A binder at this site had to cover a patch of aliphatic and aromatic side chains while accommodating the charged residues around it. The target was a VOC domain-containing protein, and the binder a helical minibinder of 66 residues. All structures and binding outcomes here were computational estimates, and none was measured.

Target sequence: MIDNNRAFSGFSVSDINKAREFYGDKLQLKVMDGVMGLLELHVGNGNPVIIYPKENHQPATFTILNFPVENIEEAVAQLSTRGITFERYDGFNQDSKGISRSENGPSIAWFKDPAGNILSIIQPTD

Starting binder: MTNVELVKKLFELAPKVKDRDAGYFLVVARDNVEDEEDMEKFGRKNRKDLEKILKDVLEEIKELNQ

Predicted structure:
Amino acid sequence: MIDNNRAFSGFSVSDINKAREFYGDKLQLKVMDGVMGLLELHVGNGNPVIIYPKENHQPATFTILNFPVENIEEAVAQLSTRGITFERYDGFNQDSKGISRSENGPSIAWFKDPAGNILSIIQPTD
Amino acid sequence: MTNVELVKKLFELAPKVKDRDAGYFLVVARDNVEDEEDMEKFGRKNRKDLEKILKDVLEEIKELNQ
């Protein structure tokens, strides 16, 4: 039987020190060092997400982490000041700052960590 | 114990316990170790941490057998 209380997720990066700077300093998330050079990313109330080094890291083509924000325009501005570049994709309705807005859905902006992993910030409709 | 022997022992024993770092070992090592050359490099790079994990794993197994 699956042990729901001990479930955890993880992903690789190509340079653990750059990841520490990105997740800890730029995103201002709680990042702790773990065994084998990994990082524990403490988001939410569950077990930490582990971030581990891998020499031949290949980023996924989908968003690996989504972060709700109360005000996406303020979040984009703050993250841009810290050096984050927001992604633009053909076929998405995005403004000049990379924010995709919908009338009946969330506003979303995408960016990458130094290893090319895709992340998002999401302003929910409520 | 050689680096290769340490890594092999952890692959054998880590699935038997609930220790958090043993679980992390399984995820990280599976993704980074394909052969004995990888085992040697992974074991050498992480020797101190892997020895601690093995000690904790063995203690948990001992308790489970009580």

Binder helix 2 lay across the target's strands and neighbouring loops, while helix 3 met target V35 and M36. Each mutant was made from, and compared with, the best design up to that point, called the parent sequence. All replacements were in the binder.

The first mutant combined D19Q, in the loop before helix 2, with G29 in place of alanine (A29G) within that helix. Neither original residue had a steady target contact. The pair was expected to enhance affinity and entered the parent sequence. Q19 only grazed target R6 and G29 made no lasting contact, so the contacts did not explain the gain.

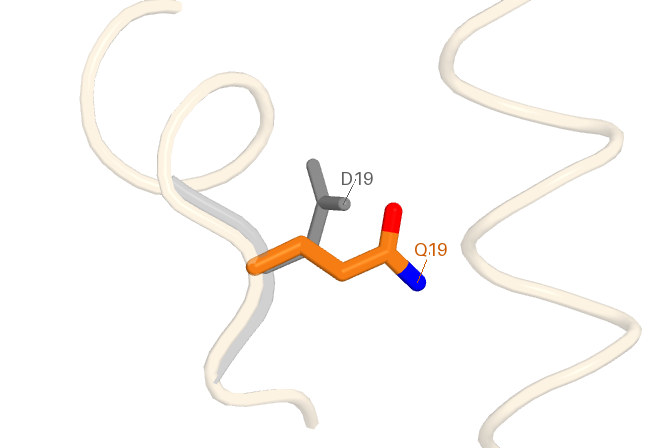
The D19Q replacement is shown with the old side chain gray and the new one orange; target residues, blue in other close-ups, are too distant to appear. Throughout, dashed lines are the polar contacts of just the one model drawn; the text goes by what most predictions agree on, which may be fewer bonds.

Y24L and V28G in helix 2 came with F42L in helix 3. Y24 had rested against target F8, L38 and I50, V28 against target M36 and Y52, and F42 against target M36. This mutant was expected to reduce affinity greatly, and it could not be placed reliably on the target. Shrinking three side chains together probably removed too much nonpolar surface.

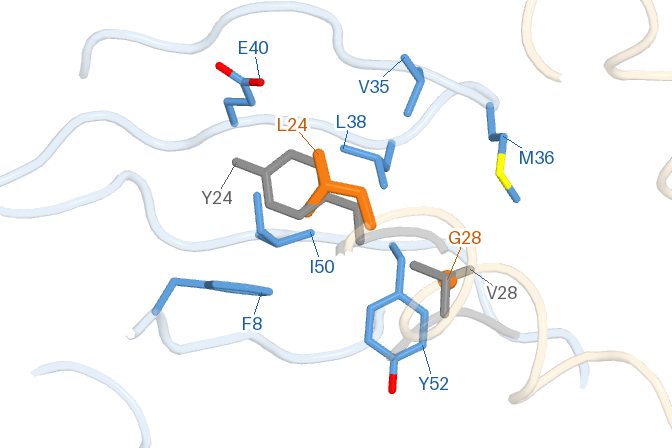
Y24L and V28G are shown with target F8, V35, M36, L38, E40, I50 and Y52.

R20F and V28F put two phenylalanines into helix 2, where R20 had formed a salt bridge with target E40 and V28 had touched target M36 and Y52. A large reduction in affinity was expected. F20 lay against target R6, F8 and N47, F28 reached target M36, L38, Y52 and P53, and binder D49 and I53 gained packing with target M36. The wider contact may have failed to repay the lost ion pair, or the rings may have fitted poorly.

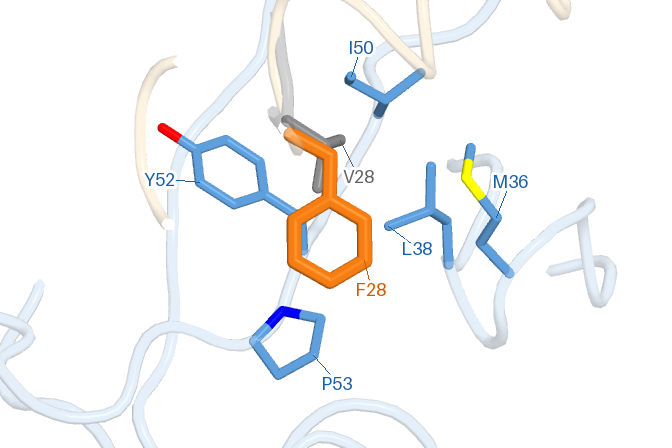
V28F is shown with target M36, L38, I50, Y52 and P53.

F25N and L50A changed residues of helices 2 and 3 that both leaned on target M36. Together they were expected to reduce affinity sharply, and no dependable binding mode emerged. A polar amide and a lone methyl group would plausibly shelter the methionine less well than phenylalanine and leucine had.

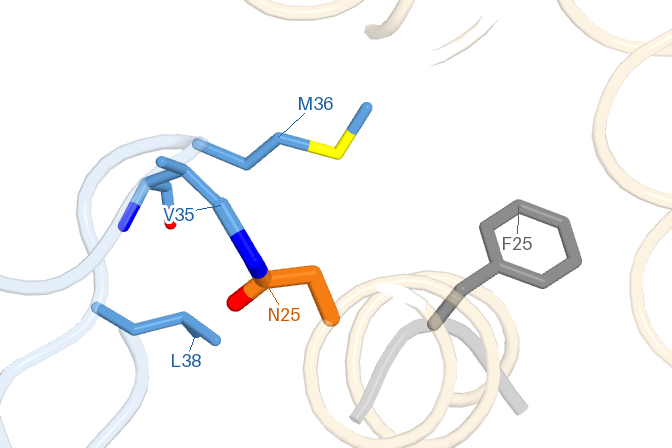
F25N is shown beside target V35, M36 and L38.

The next mutant carried R20M, D21N and Y24L in helix 2. R20 had paired with target E40, D21 had touched target V35, and Y24 had covered target F8, L38 and I50. Affinity was expected to fall steeply, and the binder's position was uncertain. The recurrence of Y24L suggested that leucine could not stand in for the ring, although two charges were also removed.

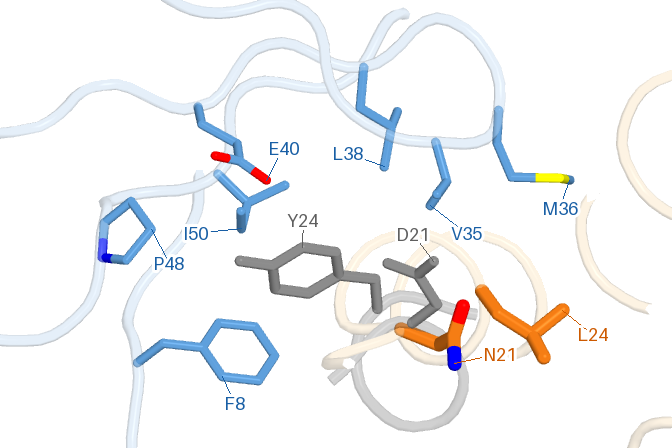
Y24L and D21N are shown with target residues including F8, V35, L38 and I50.

Y24D was paired with D49H. Y24 had sat on target F8, L38 and I50, while D49 in helix 3 had touched target V35 and hydrogen-bonded to the backbone of target M36. These replacements were expected to reduce affinity greatly, with no convincing complex predicted. Burying a carboxylate among nonpolar groups was probably costly, and histidine may not have reproduced the hydrogen bond.

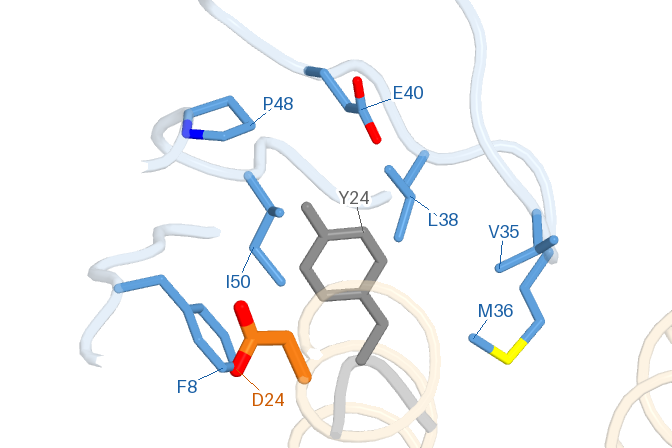
Y24D, laid onto the parent's pose, is shown with target residues including F8, L38 and I50.

R20K and R44K each exchanged arginine for lysine. R20 had bridged to target E40, whereas R44 in helix 3 had no regular partner on the target. Affinity was expected to stay about the same, and the parent sequence was retained. K20 kept the salt bridge and K44 remained out of contact, suggesting that either cation served.

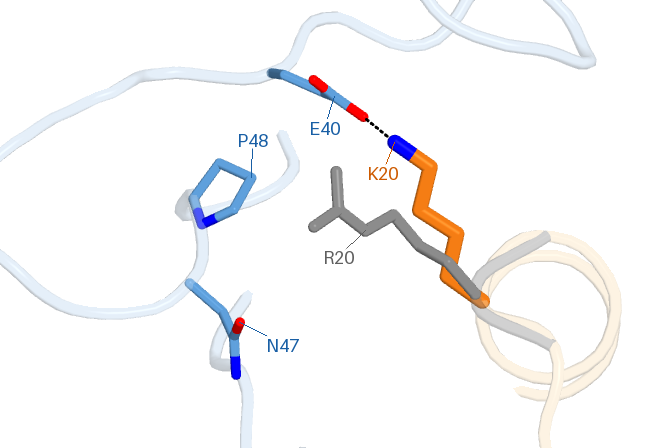
R20K is shown with target E40, N47 and P48.

Q19N, N32V and L58K were tried together. Q19 in the loop had brushed target R6, N32 in helix 2 had rested on target K54, and L58 in helix 3 had no steady target contact. The combination was expected to enhance affinity, and all three were carried forward. V32 packed against target Y52 as well as K54, while N19 and K58 made no lasting contact. Binder V27 lost its contact with target I50, and binder V28 its contact with target M36. Valine plausibly suited the tyrosine ring and the hydrocarbon stem of the lysine, but its contribution was not isolated.

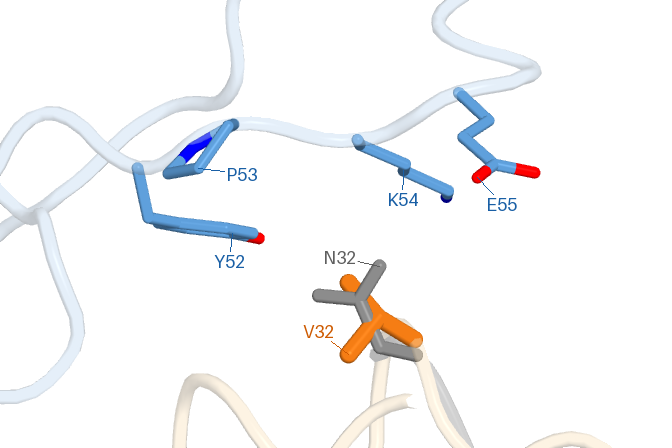
N32V is shown with target Y52, P53, K54 and E55.

Another mutant combined Y24I, D31T and K45F. Y24 had covered target F8, L38 and I50, and K45 in helix 3 had skimmed target P53. D31 in helix 2 had packed against target Y52 and K54, with a hydrogen bond to the former and a salt bridge to the latter. A large loss of affinity was expected, and the binder found no reliable placement. Isoleucine lacked the flat ring and threonine the negative charge, and either might have mattered.

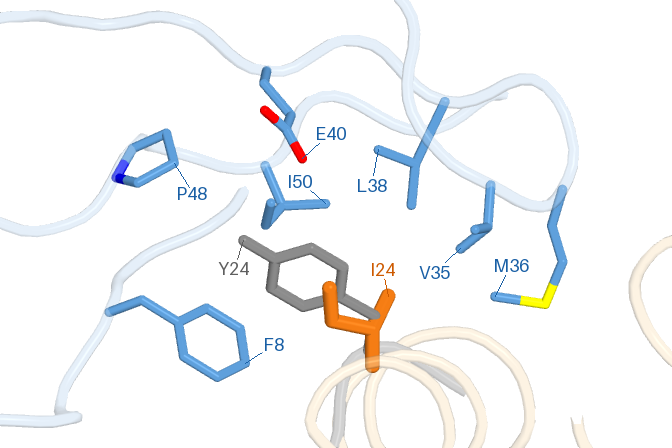
Y24I is shown with target residues including F8, L38 and I50.

G29P and R30G altered neighbours in helix 2, neither in steady contact with the target. They were expected to reduce affinity greatly. The new residues made no steady contact either, so the cause was probably indirect: proline interrupts helical hydrogen bonding and glycine adds flexibility, which could have unsettled the main binding helix.

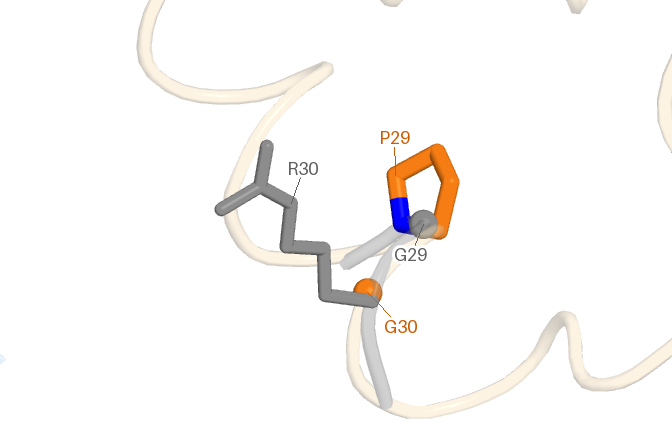
G29P and R30G are shown, with no target residue near enough to draw.

Also in helix 2, G23A and F25T replaced a glycine that had just reached target F8 and a phenylalanine that had lain on target M36. The mutant was expected to reduce affinity. A23 now packed against target F8, T25 still met target M36, and binder I53 gained contact with target V35. Threonine probably covered the methionine less fully, though crowding by the alanine could not be excluded.

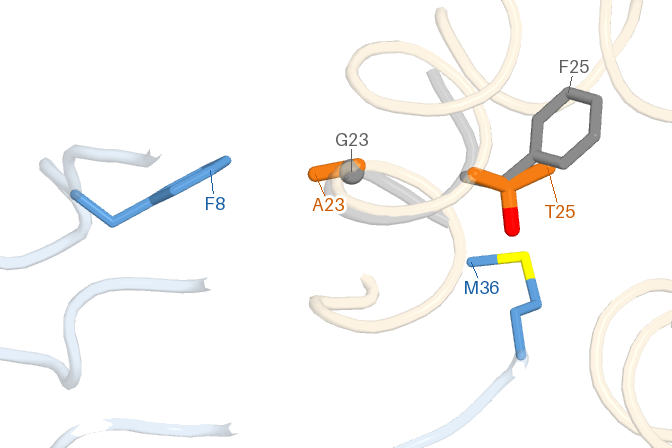
F25T and G23A are shown with target F8 and M36.

D31L and F42W replaced the aspartate that had engaged target Y52 and K54 and a helix 3 ring that had touched target M36. The expected result was a large reduction in affinity, with no trustworthy bound structure. Leucine could supply neither the hydrogen bond nor the salt bridge, and tryptophan may have been too bulky for its place.

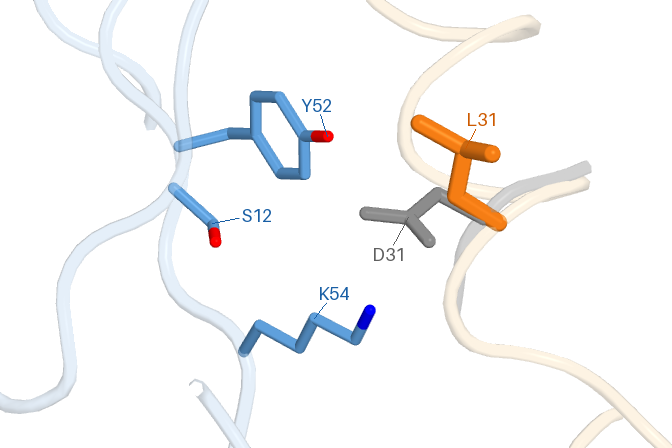
D31L, laid onto the parent's pose, is shown with target S12, Y52 and K54.

K41R, F42W and L50Y all lay in helix 3, where K41 had formed a salt bridge with target E55 and both F42 and L50 had met target M36. This set was expected to reduce affinity sharply. R41 kept the bridge and Y50 still touched the methionine, but W42 left it and only grazed target P53. Binder V28 regained target M36, while binder K18 came close to the like charge of target R6. The larger rings may have distorted the fit around the methionine.

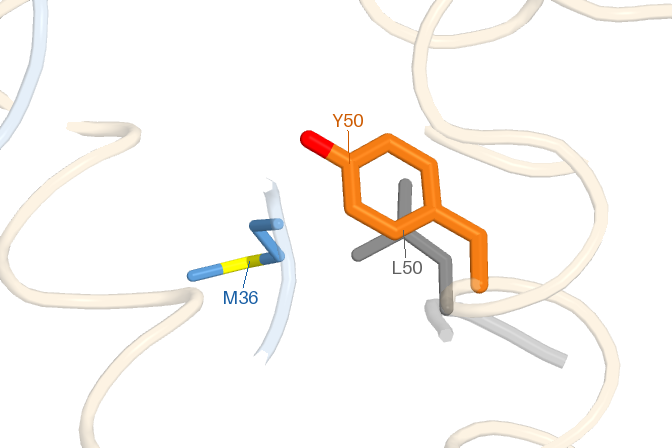
L50Y is shown beside target M36.

K18M and V33P, in the loops flanking helix 2, accompanied R30G within it. K18 had packed against target R6 and made a backbone hydrogen bond to it, and the other two had no steady target contacts. Affinity was expected to drop greatly. M18 preserved both interactions, and G30 and P33 stayed out of contact, but binder V32 lost its packing with target Y52 and K54. Glycine and proline may have disturbed the end of the helix.

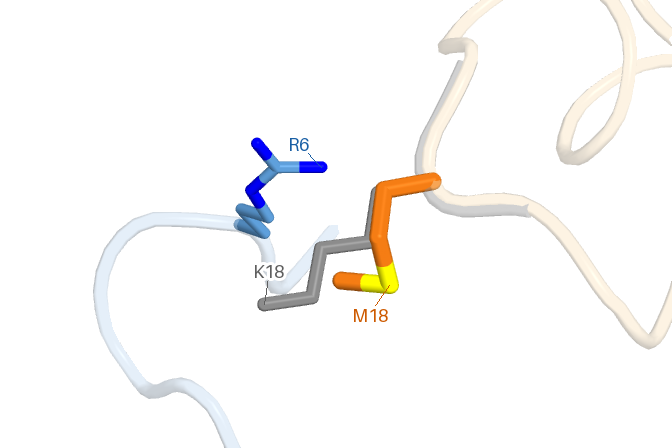
K18M is shown beside target R6.

K18F was combined with R20I. K18 had held target R6 through packing and a backbone hydrogen bond, while R20 in this parent sequence only brushed target N47 and P48. The pair was expected to reduce affinity. F18 still lay against target R6 but without the hydrogen bond, and I20 met target F8. The new nonpolar contact apparently did not offset the loss of that bond or of the two charges.

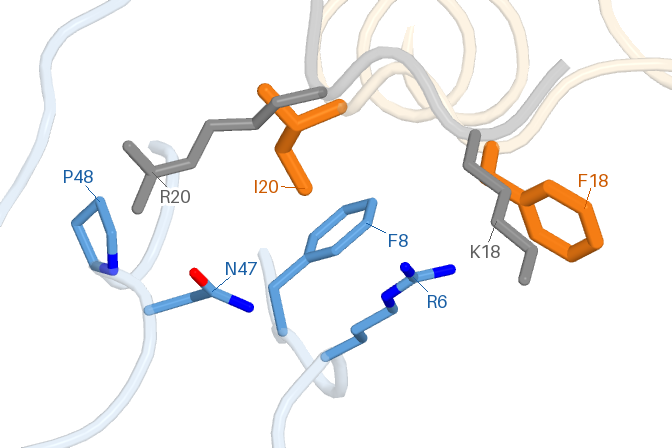
R20I and K18F are shown with target R6, F8, N47 and P48.

D49E and L50Y changed adjacent residues in helix 3. D49 had touched target V35 and bonded to the backbone of target M36, and L50 had rested against that methionine. A steep reduction in affinity was expected. Both new residues kept those contacts, and binder V28 regained target M36, but binder F42 lost it. Position 42 thus left the methionine in both L50Y mutants, hinting that tyrosine crowded it out, although L50Y was never tried alone.

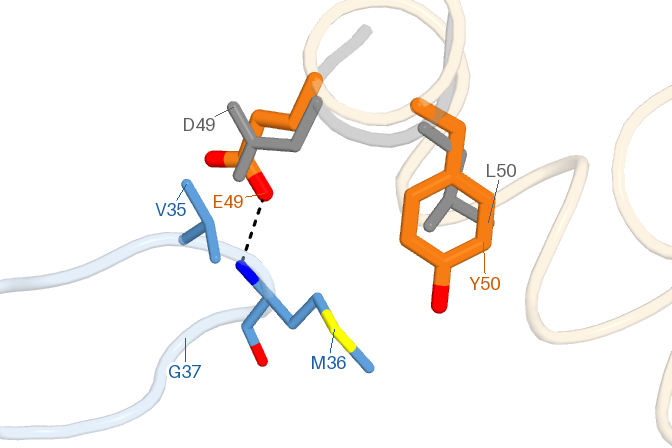
D49E and L50Y are shown with target V35, M36 and G37.

The best design overall carried D19N (by way of D19Q), A29G, N32V and L58K, which together were expected to enhance affinity greatly over the starting binder. Its interface was predicted with confidence.

Final binder: MTNVELVKKLFELAPKVKNRDAGYFLVVGRDVVEDEEDMEKFGRKNRKDLEKILKDVKEEIKELNQ

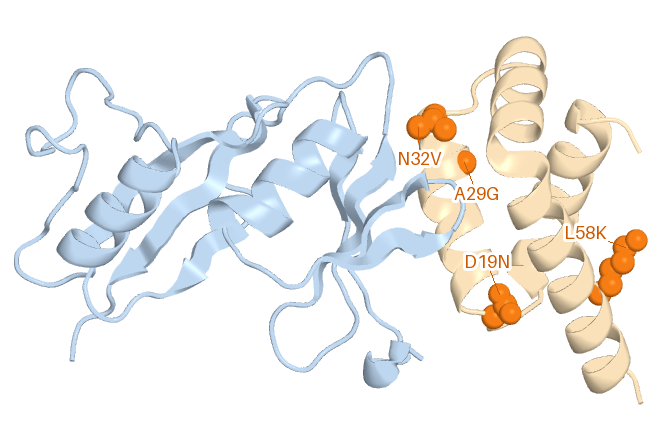
The final complex is shown with the target pale blue, the binder pale orange and the side chains that differ from the start as orange spheres.

The predictions favored a closely fitted nonpolar centre. Binder Y24 covered target F8, L38 and I50, and every mutant lacking that ring fared far worse, though each carried other replacements. Binder F25, F42, N46 and L50 surrounded target M36, where the two phenylalanines and the leucine were preferred to the smaller or larger combinations tried. Compact valines at binder positions 27, 28 and 32 extended the packing over target F8, Y52 and K54.

Around that centre, the favored design kept polar partners: binder D31 for target Y52 and K54, binder D49 for the backbone of target M36, a cation at binder position 41 for target E55, and a backbone hydrogen bond from binder K18 to target R6. The predictions argued against mutants that removed the carboxylate at position 31, enlarged positions 28, 42 or 50, or combined proline with glycine late in helix 2 or just beyond it, although G29 itself was accommodated. Added contacts alone were a poor guide to expected affinity.